# Side-chain swaps in a nanobody against a calcium-binding protein

Target, a calcium-binding protein: MTERDEEREERIKMEIIVDAYTQDEQAMGWHIYLEEMMDFPFEVRCIDEQEVSPLEEGETVRVIGKPSSEPSLRQQFVTIEWNDREFGVPLSQLEPVEASADTEQAVADWHYWLER

Starting binder, a nanobody: QVQLQESGGGLVAAGGSLRLSCAASGNVDNIVIYGWYRQAPGKERELVASIFDNGTTAYADSVKGRFTISRDNAKNTVYLAMASLKPEDTAVYYCAAISADDGEFFSLQESNFDYWGQGTQVTVSS

Predicted complex (target, then binder):
Amino acid sequence: MTERDEEREERIKMEIIVDAYTQDEQAMGWHIYLEEMMDFPFEVRCIDEQEVSPLEEGETVRVIGKPSSEPSLRQQFVTIEWNDREFGVPLSQLEPVEASADTEQAVADWHYWLER
Amino acid sequence: QVQLQESGGGLVAAGGSLRLSCAASGNVDNIVIYGWYRQAPGKERELVASIFDNGTTAYADSVKGRFTISRDNAKNTVYLAMASLKPEDTAVYYCAAISADDGEFFSLQESNFDYWGQGTQVTVSS
Repeated sequence: MTERDEEREERIKMEIIVDAYTQDEQAMGWHIYLEEMMDFPFEVRCIDEQEVSPLEEGETVRVIGKPSSEPSLRQQFVTIEWNDREFGVPLSQLEPVEASADTEQAVADWHYWLER
Repeated sequence: QVQLQESGGGLVAAGGSLRLSCAASGNVDNIVIYGWYRQAPGKERELVASIFDNGTTAYADSVKGRFTISRDNAKNTVYLAMASLKPEDTAVYYCAAISADDGEFFSLQESNFDYWGQGTQVTVSS
């Protein structure tokens, strides 16, 4: 049985998707929460290789922002510096490296949501 | 403008190999990413392989170790070498590309691909 985290459940319900009635509204709620709580820039490590990303497991990169394009309840993208360009990759494949407490909370909340 | 033309599709027995080609013409100097998508009957189109201008590649888990994307800059051609083919690889395969442009985000999301070929059918018989 997957362990339920009551503090995260309360935060999701009362802060992240509060007053969101459709999936699109909930996805936007997640986008806003993640963008506001993450303190850009911060370092991350890739923990999962995905077809929509050039990152390899173990690779570290710097996150510099969060685009608002196409947020969903299954996929939220962040902007990284990669290949001398700004490039969008899934937050789901990333783990913060020595980030602020707010940033680590936001990222952990998203991973918790995806794994429920 | 960029035009993409796929070739090399066909019928192949399970366990067999094929190589798809995608010839690019027109204003190709600004292309930063080439990708191969496929769409099986009744399924959404999915990205299976991509190659960046720095040579980096990415693959879907379902094709890793079996498919290889490569490019020949002199011919402006991208290849998808497919080995150990399975019936579930049966699909229409599309070549797609992203060009550099000021003020655009780059990502491997389908909506970011600016140019698309007409597709080539690959059928893997059991």

The site combines target strands carrying Phe77, Trp82 and Arg85 through Gly88 with loops carrying Glu51, Pro54, Glu70 and Asn83. All three of the binder's CDR loops reach it. Numbering is sequential along each chain, not by an antibody scheme. All structures and binding changes here are computed predictions, not observations.

## Trial 1

Q: Is the binder predicted to be worse after Tyr59Trp?

A: No, about the same, so the starting design stays. In CDR2, Tyr59 only grazes target Glu51. Trp59 hydrogen-bonds to it backbone to backbone, which makes no direct use of the larger ring.

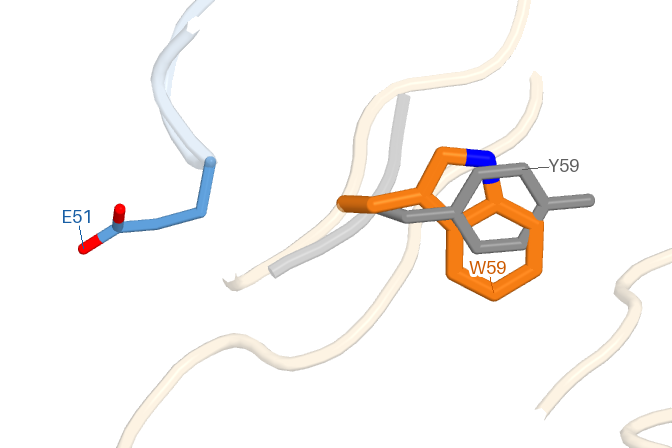
Tyr59Trp beside target Glu51, with the old side chain gray, the new one orange and the target blue. Throughout, dashed lines are the polar contacts of just the one model drawn; some don't hold up in repeat predictions, and the text doesn't count them.

## Trial 2

Q: Suppose Ile33Phe+Tyr59Asn were introduced. What would happen to predicted binding?

A: Probably little, and neither swap is kept. CDR1 position 33 loses its contact with target Phe87, and Asn59 finds no steady partner. New contacts elsewhere, including binder Leu47 with target Val52, may compensate.

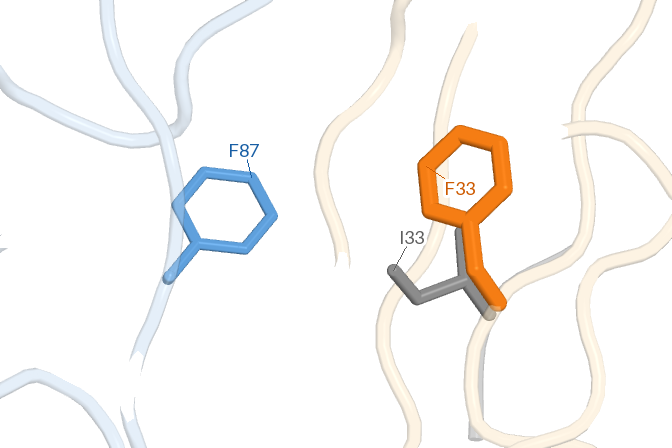
Ile33Phe near target Phe87.

## Trial 3

Q: Which way does predicted binding move with Phe52His+Asn54Ser?

A: Sharply downward, so both are dropped. In CDR2, Phe52 lies against target Pro54, Trp82 and Phe87, while Asn54 hydrogen-bonds to target Asn83. The variant cannot be placed reliably. Polar histidine may suit that hydrophobic patch poorly, though either swap could be responsible.

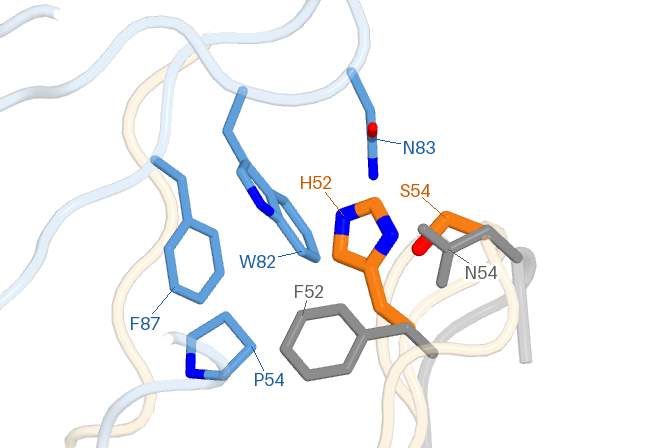
Phe52His+Asn54Ser with target Pro54, Trp82, Asn83 and Phe87.

## Trial 4

Q: Is it true that Val32Gln+Leu108Pro would leave predicted binding unaffected?

A: No, it would drop steeply, and the pair is discarded. CDR1's Val32 rests on target Arg85, and CDR3's Leu108 on target Val52, Ser53 and Phe87. No dependable pose emerges afterward. Both swaps disturb nonpolar contacts, and proline might also distort the loop.

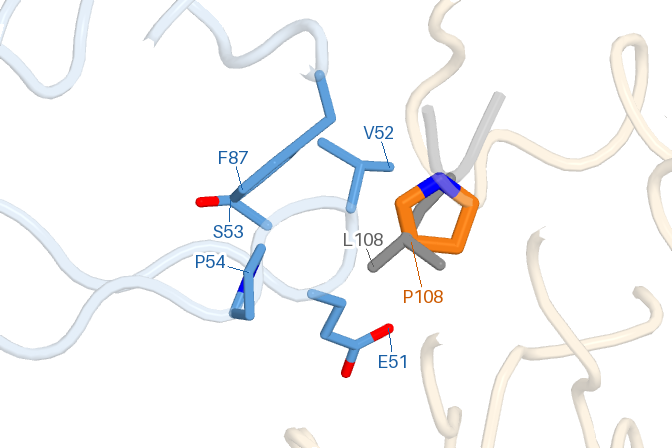
Leu108Pro near target Val52, Ser53 and Phe87.

## Trial 5

Q: Is the binder expected to bind worse after Asp53Pro?

A: No, better, making this the best design so far. CDR2's Asp53 gives up a hydrogen bond to target Asn83 and a salt bridge with Arg85, and Pro53 settles against target Trp82. Binder Leu47, Ser50 and Phe52 gain contacts along target Glu51 to Ser53. Proline may hold the loop in a shape worth more than the lost polar bonds.

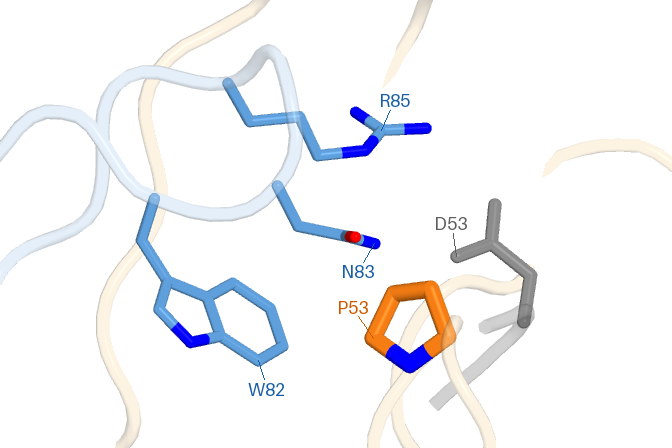
Asp53Pro with target Trp82, Asn83 and Arg85.

## Trial 6

Q: Suppose Thr56Pro+Gln109Leu were made. How would modelled binding respond?

A: It would probably change little, so neither carries forward. CDR2 position 56 shifts from target Pro54 to Trp82. In CDR3, Leu109 keeps contact with target Phe77 and trades glutamine's hydrogen bond to the Ser69 backbone for packing against Ser69 and Glu70, perhaps an even exchange.

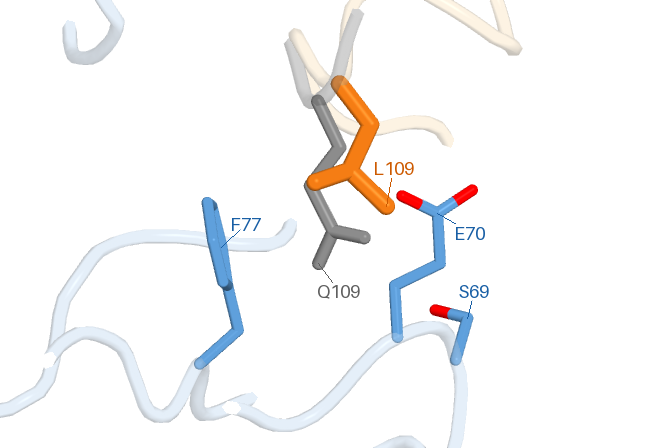
Gln109Leu with target Ser69, Glu70 and Phe77.

## Trial 7

Q: In which direction does Phe52Pro+Ser111Thr move predicted binding?

A: Far downward, and both are dropped. Phe52 spans target Ser53, Pro54, Trp82 and Phe87, and CDR3's Ser111 hydrogen-bonds to target Glu70. The variant's placement is uncertain. Threonine retains a hydroxyl, so losing the aromatic ring is the likelier cause, though untested alone.

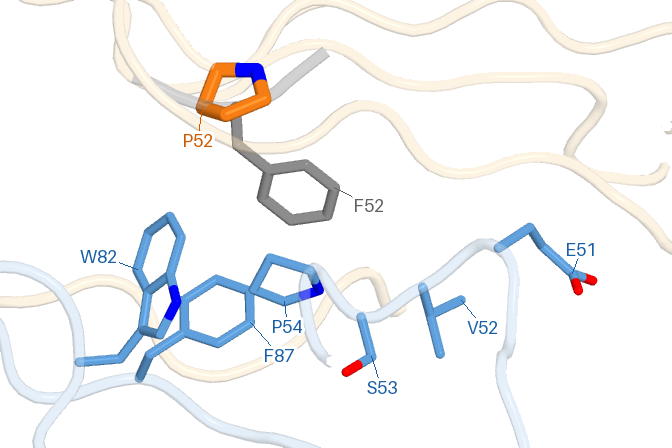
Phe52Pro, laid onto the earlier design's pose, near target Pro54, Trp82 and Phe87.

## Trial 8

Q: Is it true that Glu104Asn+Ser107Gln would make no difference to predicted binding?

A: No, it would rise, and this becomes the best design so far. In CDR3, Glu104 only brushes target Arg85 and Glu86. Asn104 lies against Arg85 and hydrogen-bonds to the backbones of target Asp84 and Glu86, perhaps helped by shedding a negative charge near those acids. Gln107 keeps serine's contacts with target Phe77 and Gly88 and adds a hydrogen bond to Ser69. Either swap may contribute.

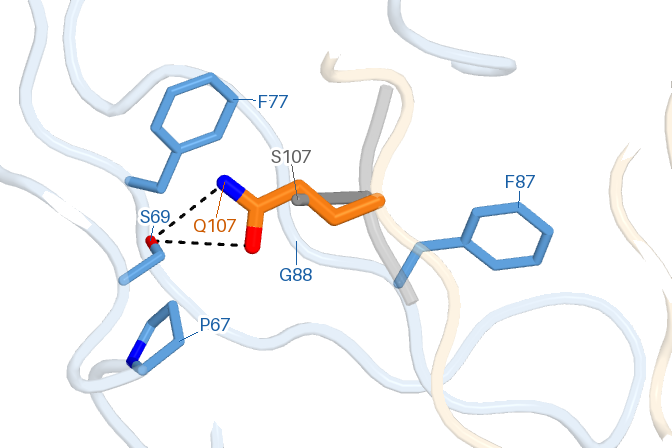
Ser107Gln with target Ser69, Phe77 and Gly88.

## Trial 9

Q: Does Ala58His make this a worse binder in the model?

A: Yes, so alanine stays. CDR2's Ala58 touches target Glu51. His58 also reaches target Glu49, Pro54 and Glu56 and hydrogen-bonds to the Pro54 and Leu55 backbones. However, binder Thr56 loses target Pro54 and Trp82, and binder Asn54 loses target Asn83, suggesting that the bulk displaces the loop.

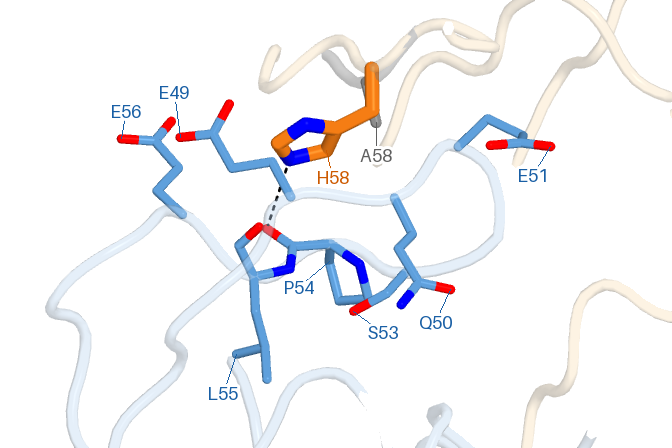
Ala58His near target Glu49, Glu51, Pro54, Leu55 and Glu56.

## Trial 10

Q: Suppose the binder received Ser50Gly+Asn54His. What is the expected effect on binding?

A: It would probably weaken greatly, so neither is kept. In CDR2, Ser50 hydrogen-bonds to the target's Glu51 backbone, and Asn54 sits against target Trp82 and Asn83. With no trustworthy pose for the variant, the missing hydroxyl and the bulkier histidine both remain suspects.

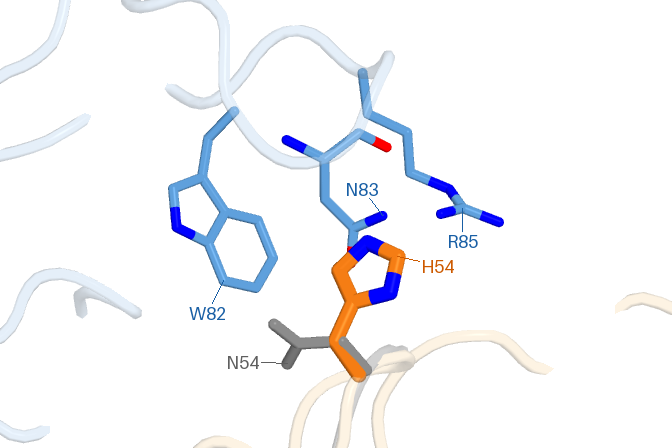
Asn54His, laid onto the earlier design's pose, with target Trp82, Asn83 and Arg85.

## Trial 11

Q: Where does predicted binding go with Phe105Asn+Leu108Phe?

A: Steeply down, and the pair is dropped. CDR3's Phe105 covers target Pro67, Thr79 and Glu86 through Gly88, whereas small, polar Asn105 merely skims Thr79 and Glu86. Phe108 meets target Val52 as leucine does, so the lost ring at 105 is the more plausible cause.

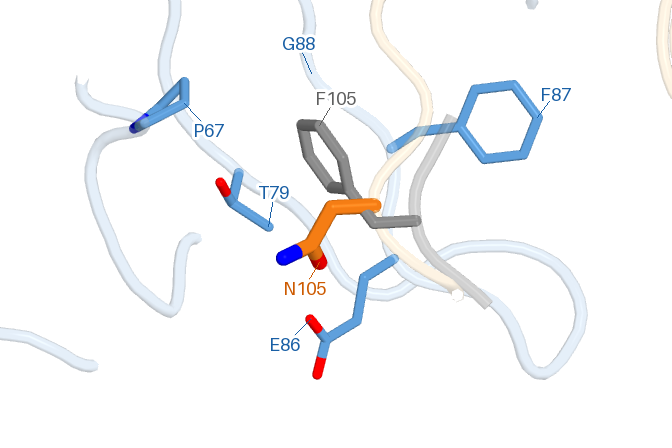
Phe105Asn with target Pro67, Thr79, Glu86, Phe87 and Gly88.

## Trial 12

Q: Is it true that Val28Ile+Pro53Asp would leave modelled binding unchanged?

A: No, it would fall, so neither stays. CDR1 position 28 has no steady target contact either way. Pro53, by now resting on target Arg85, gives way to an aspartate that restores the bonds to Asn83 and Arg85. Binder Leu47, Ser50 and Phe52 lose the contacts gained in trial 5, again suggesting that loop shape matters more.

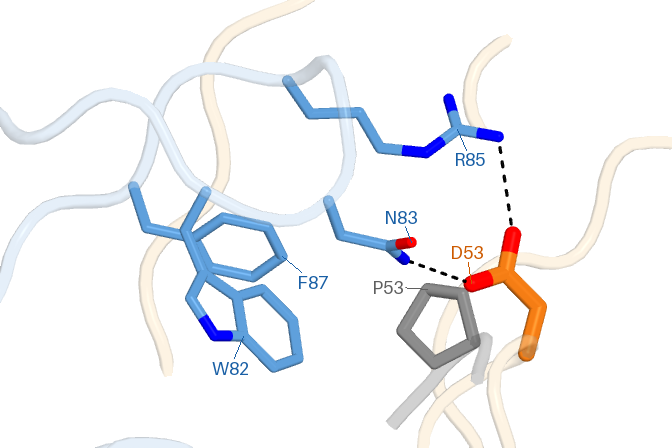
Pro53Asp with target Trp82, Asn83, Arg85 and Phe87.

## Trial 13

Q: Is the binder predicted to be weaker after Asn54Ala+Ala58Leu?

A: Yes, much weaker, and both are discarded. Ala54 loses hold of target Trp82 and Asn83. Leu58 meets target Ser53 and Pro54 instead of Glu51. Binder Leu47 and Ser50 also lose Glu51, while binder Asp61 approaches its like charge. Bulk at 58 may again be displacing its neighbours, though Ala54 could share the blame.

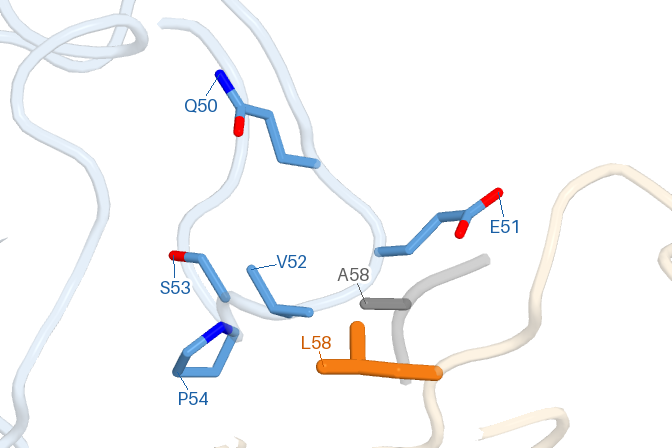
Ala58Leu near target Glu51, Ser53 and Pro54.

## Trial 14

Q: Suppose Pro53Asp+Asn104Glu were introduced. What would binding be expected to do?

A: It would probably weaken sharply, so both are dropped. Asp53 makes the same trade as in trial 12. Glu104 forfeits asparagine's hydrogen bonds to target Asp84 and Glu86 and its contact with Arg85. The steeper fall here suggests that Asn104 matters in its own right.

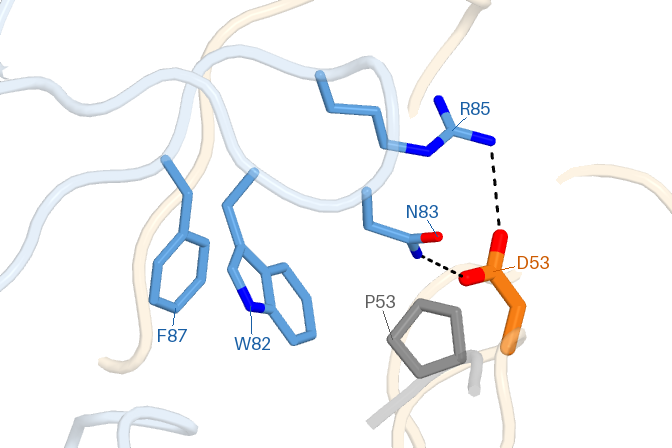
Pro53Asp beside target Trp82, Asn83, Arg85 and Phe87.

## Trial 15

Q: Which way does Gln109Leu+Ser111Arg shift predicted binding?

A: Upward, giving a new best design so far. Leu109 keeps glutamine's contact with target Phe77 and adds Glu70. Ser111 no longer has a steady partner, but long, positive Arg111 forms a salt bridge with target Glu70. Since Leu109 brought no evident gain in trial 6, arginine may be the main contributor, though it is never tested alone.

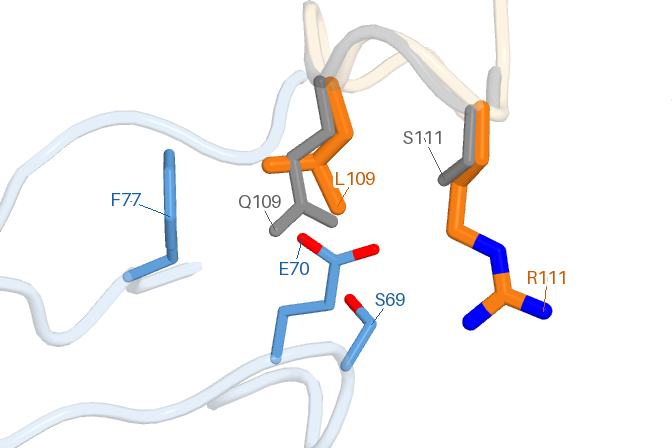
Gln109Leu+Ser111Arg with target Ser69, Glu70 and Phe77.

## Trial 16

Q: Is it true that Phe106Ile would leave predicted binding unaffected?

A: Yes, essentially, and Phe106 stays. In CDR3, Ile106 loses target Arg85 but keeps the contact with Phe87 and the backbone hydrogen bonds to Glu86 and Gly88. Those bonds need no aromatic ring, which may explain the tolerance.

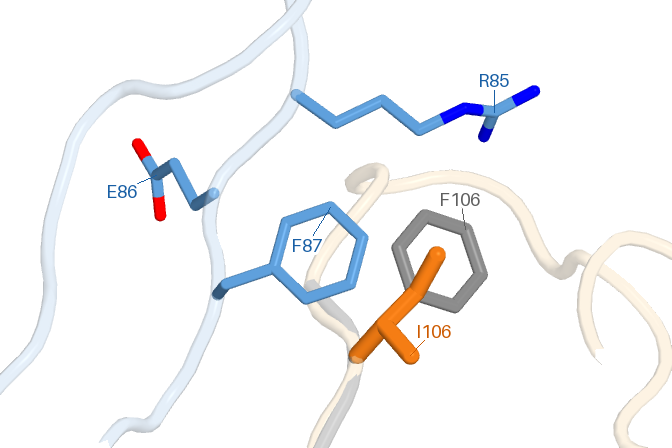
Phe106Ile with target Arg85, Glu86 and Phe87.

## The overall best design

The best design comes from trial 15 and carries Asp53Pro+Glu104Asn+Ser107Gln+Gln109Leu+Ser111Arg. It is predicted to bind far better than the starting nanobody, with a confidently modelled interface.

Final sequence: QVQLQESGGGLVAAGGSLRLSCAASGNVDNIVIYGWYRQAPGKERELVASIFPNGTTAYADSVKGRFTISRDNAKNTVYLAMASLKPEDTAVYYCAAISADDGNFFQLLERNFDYWGQGTQVTVSS

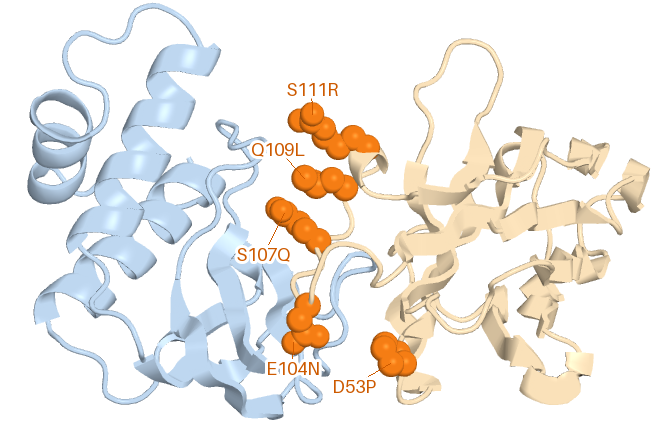
The final complex, with the target pale blue, the binder pale orange and side chains that differ from the start as orange spheres.

## What this target wants

In CDR2, the predictions favor aromatic Phe52 over target Pro54, Trp82 and Phe87, proline at 53, and small Ala58 beside target Glu51. Ser50 and Asn54 also seem worth keeping, although they are only replaced in paired swaps.

In CDR3, they favor neutral Asn104 and a hydrophobic residue at 106, both bonded to the target's backbone, with the Phe105 ring between them. The favored pairs also supply polar Gln107 for target Ser69, nonpolar Leu109 for Phe77 and positive Arg111 for Glu70.

The predictions argue against removing the rings at 52 or 105, enlarging 58, or returning acids to 53 or 104. A new salt bridge or added contact appears to help little if it unseats the neighbouring residues.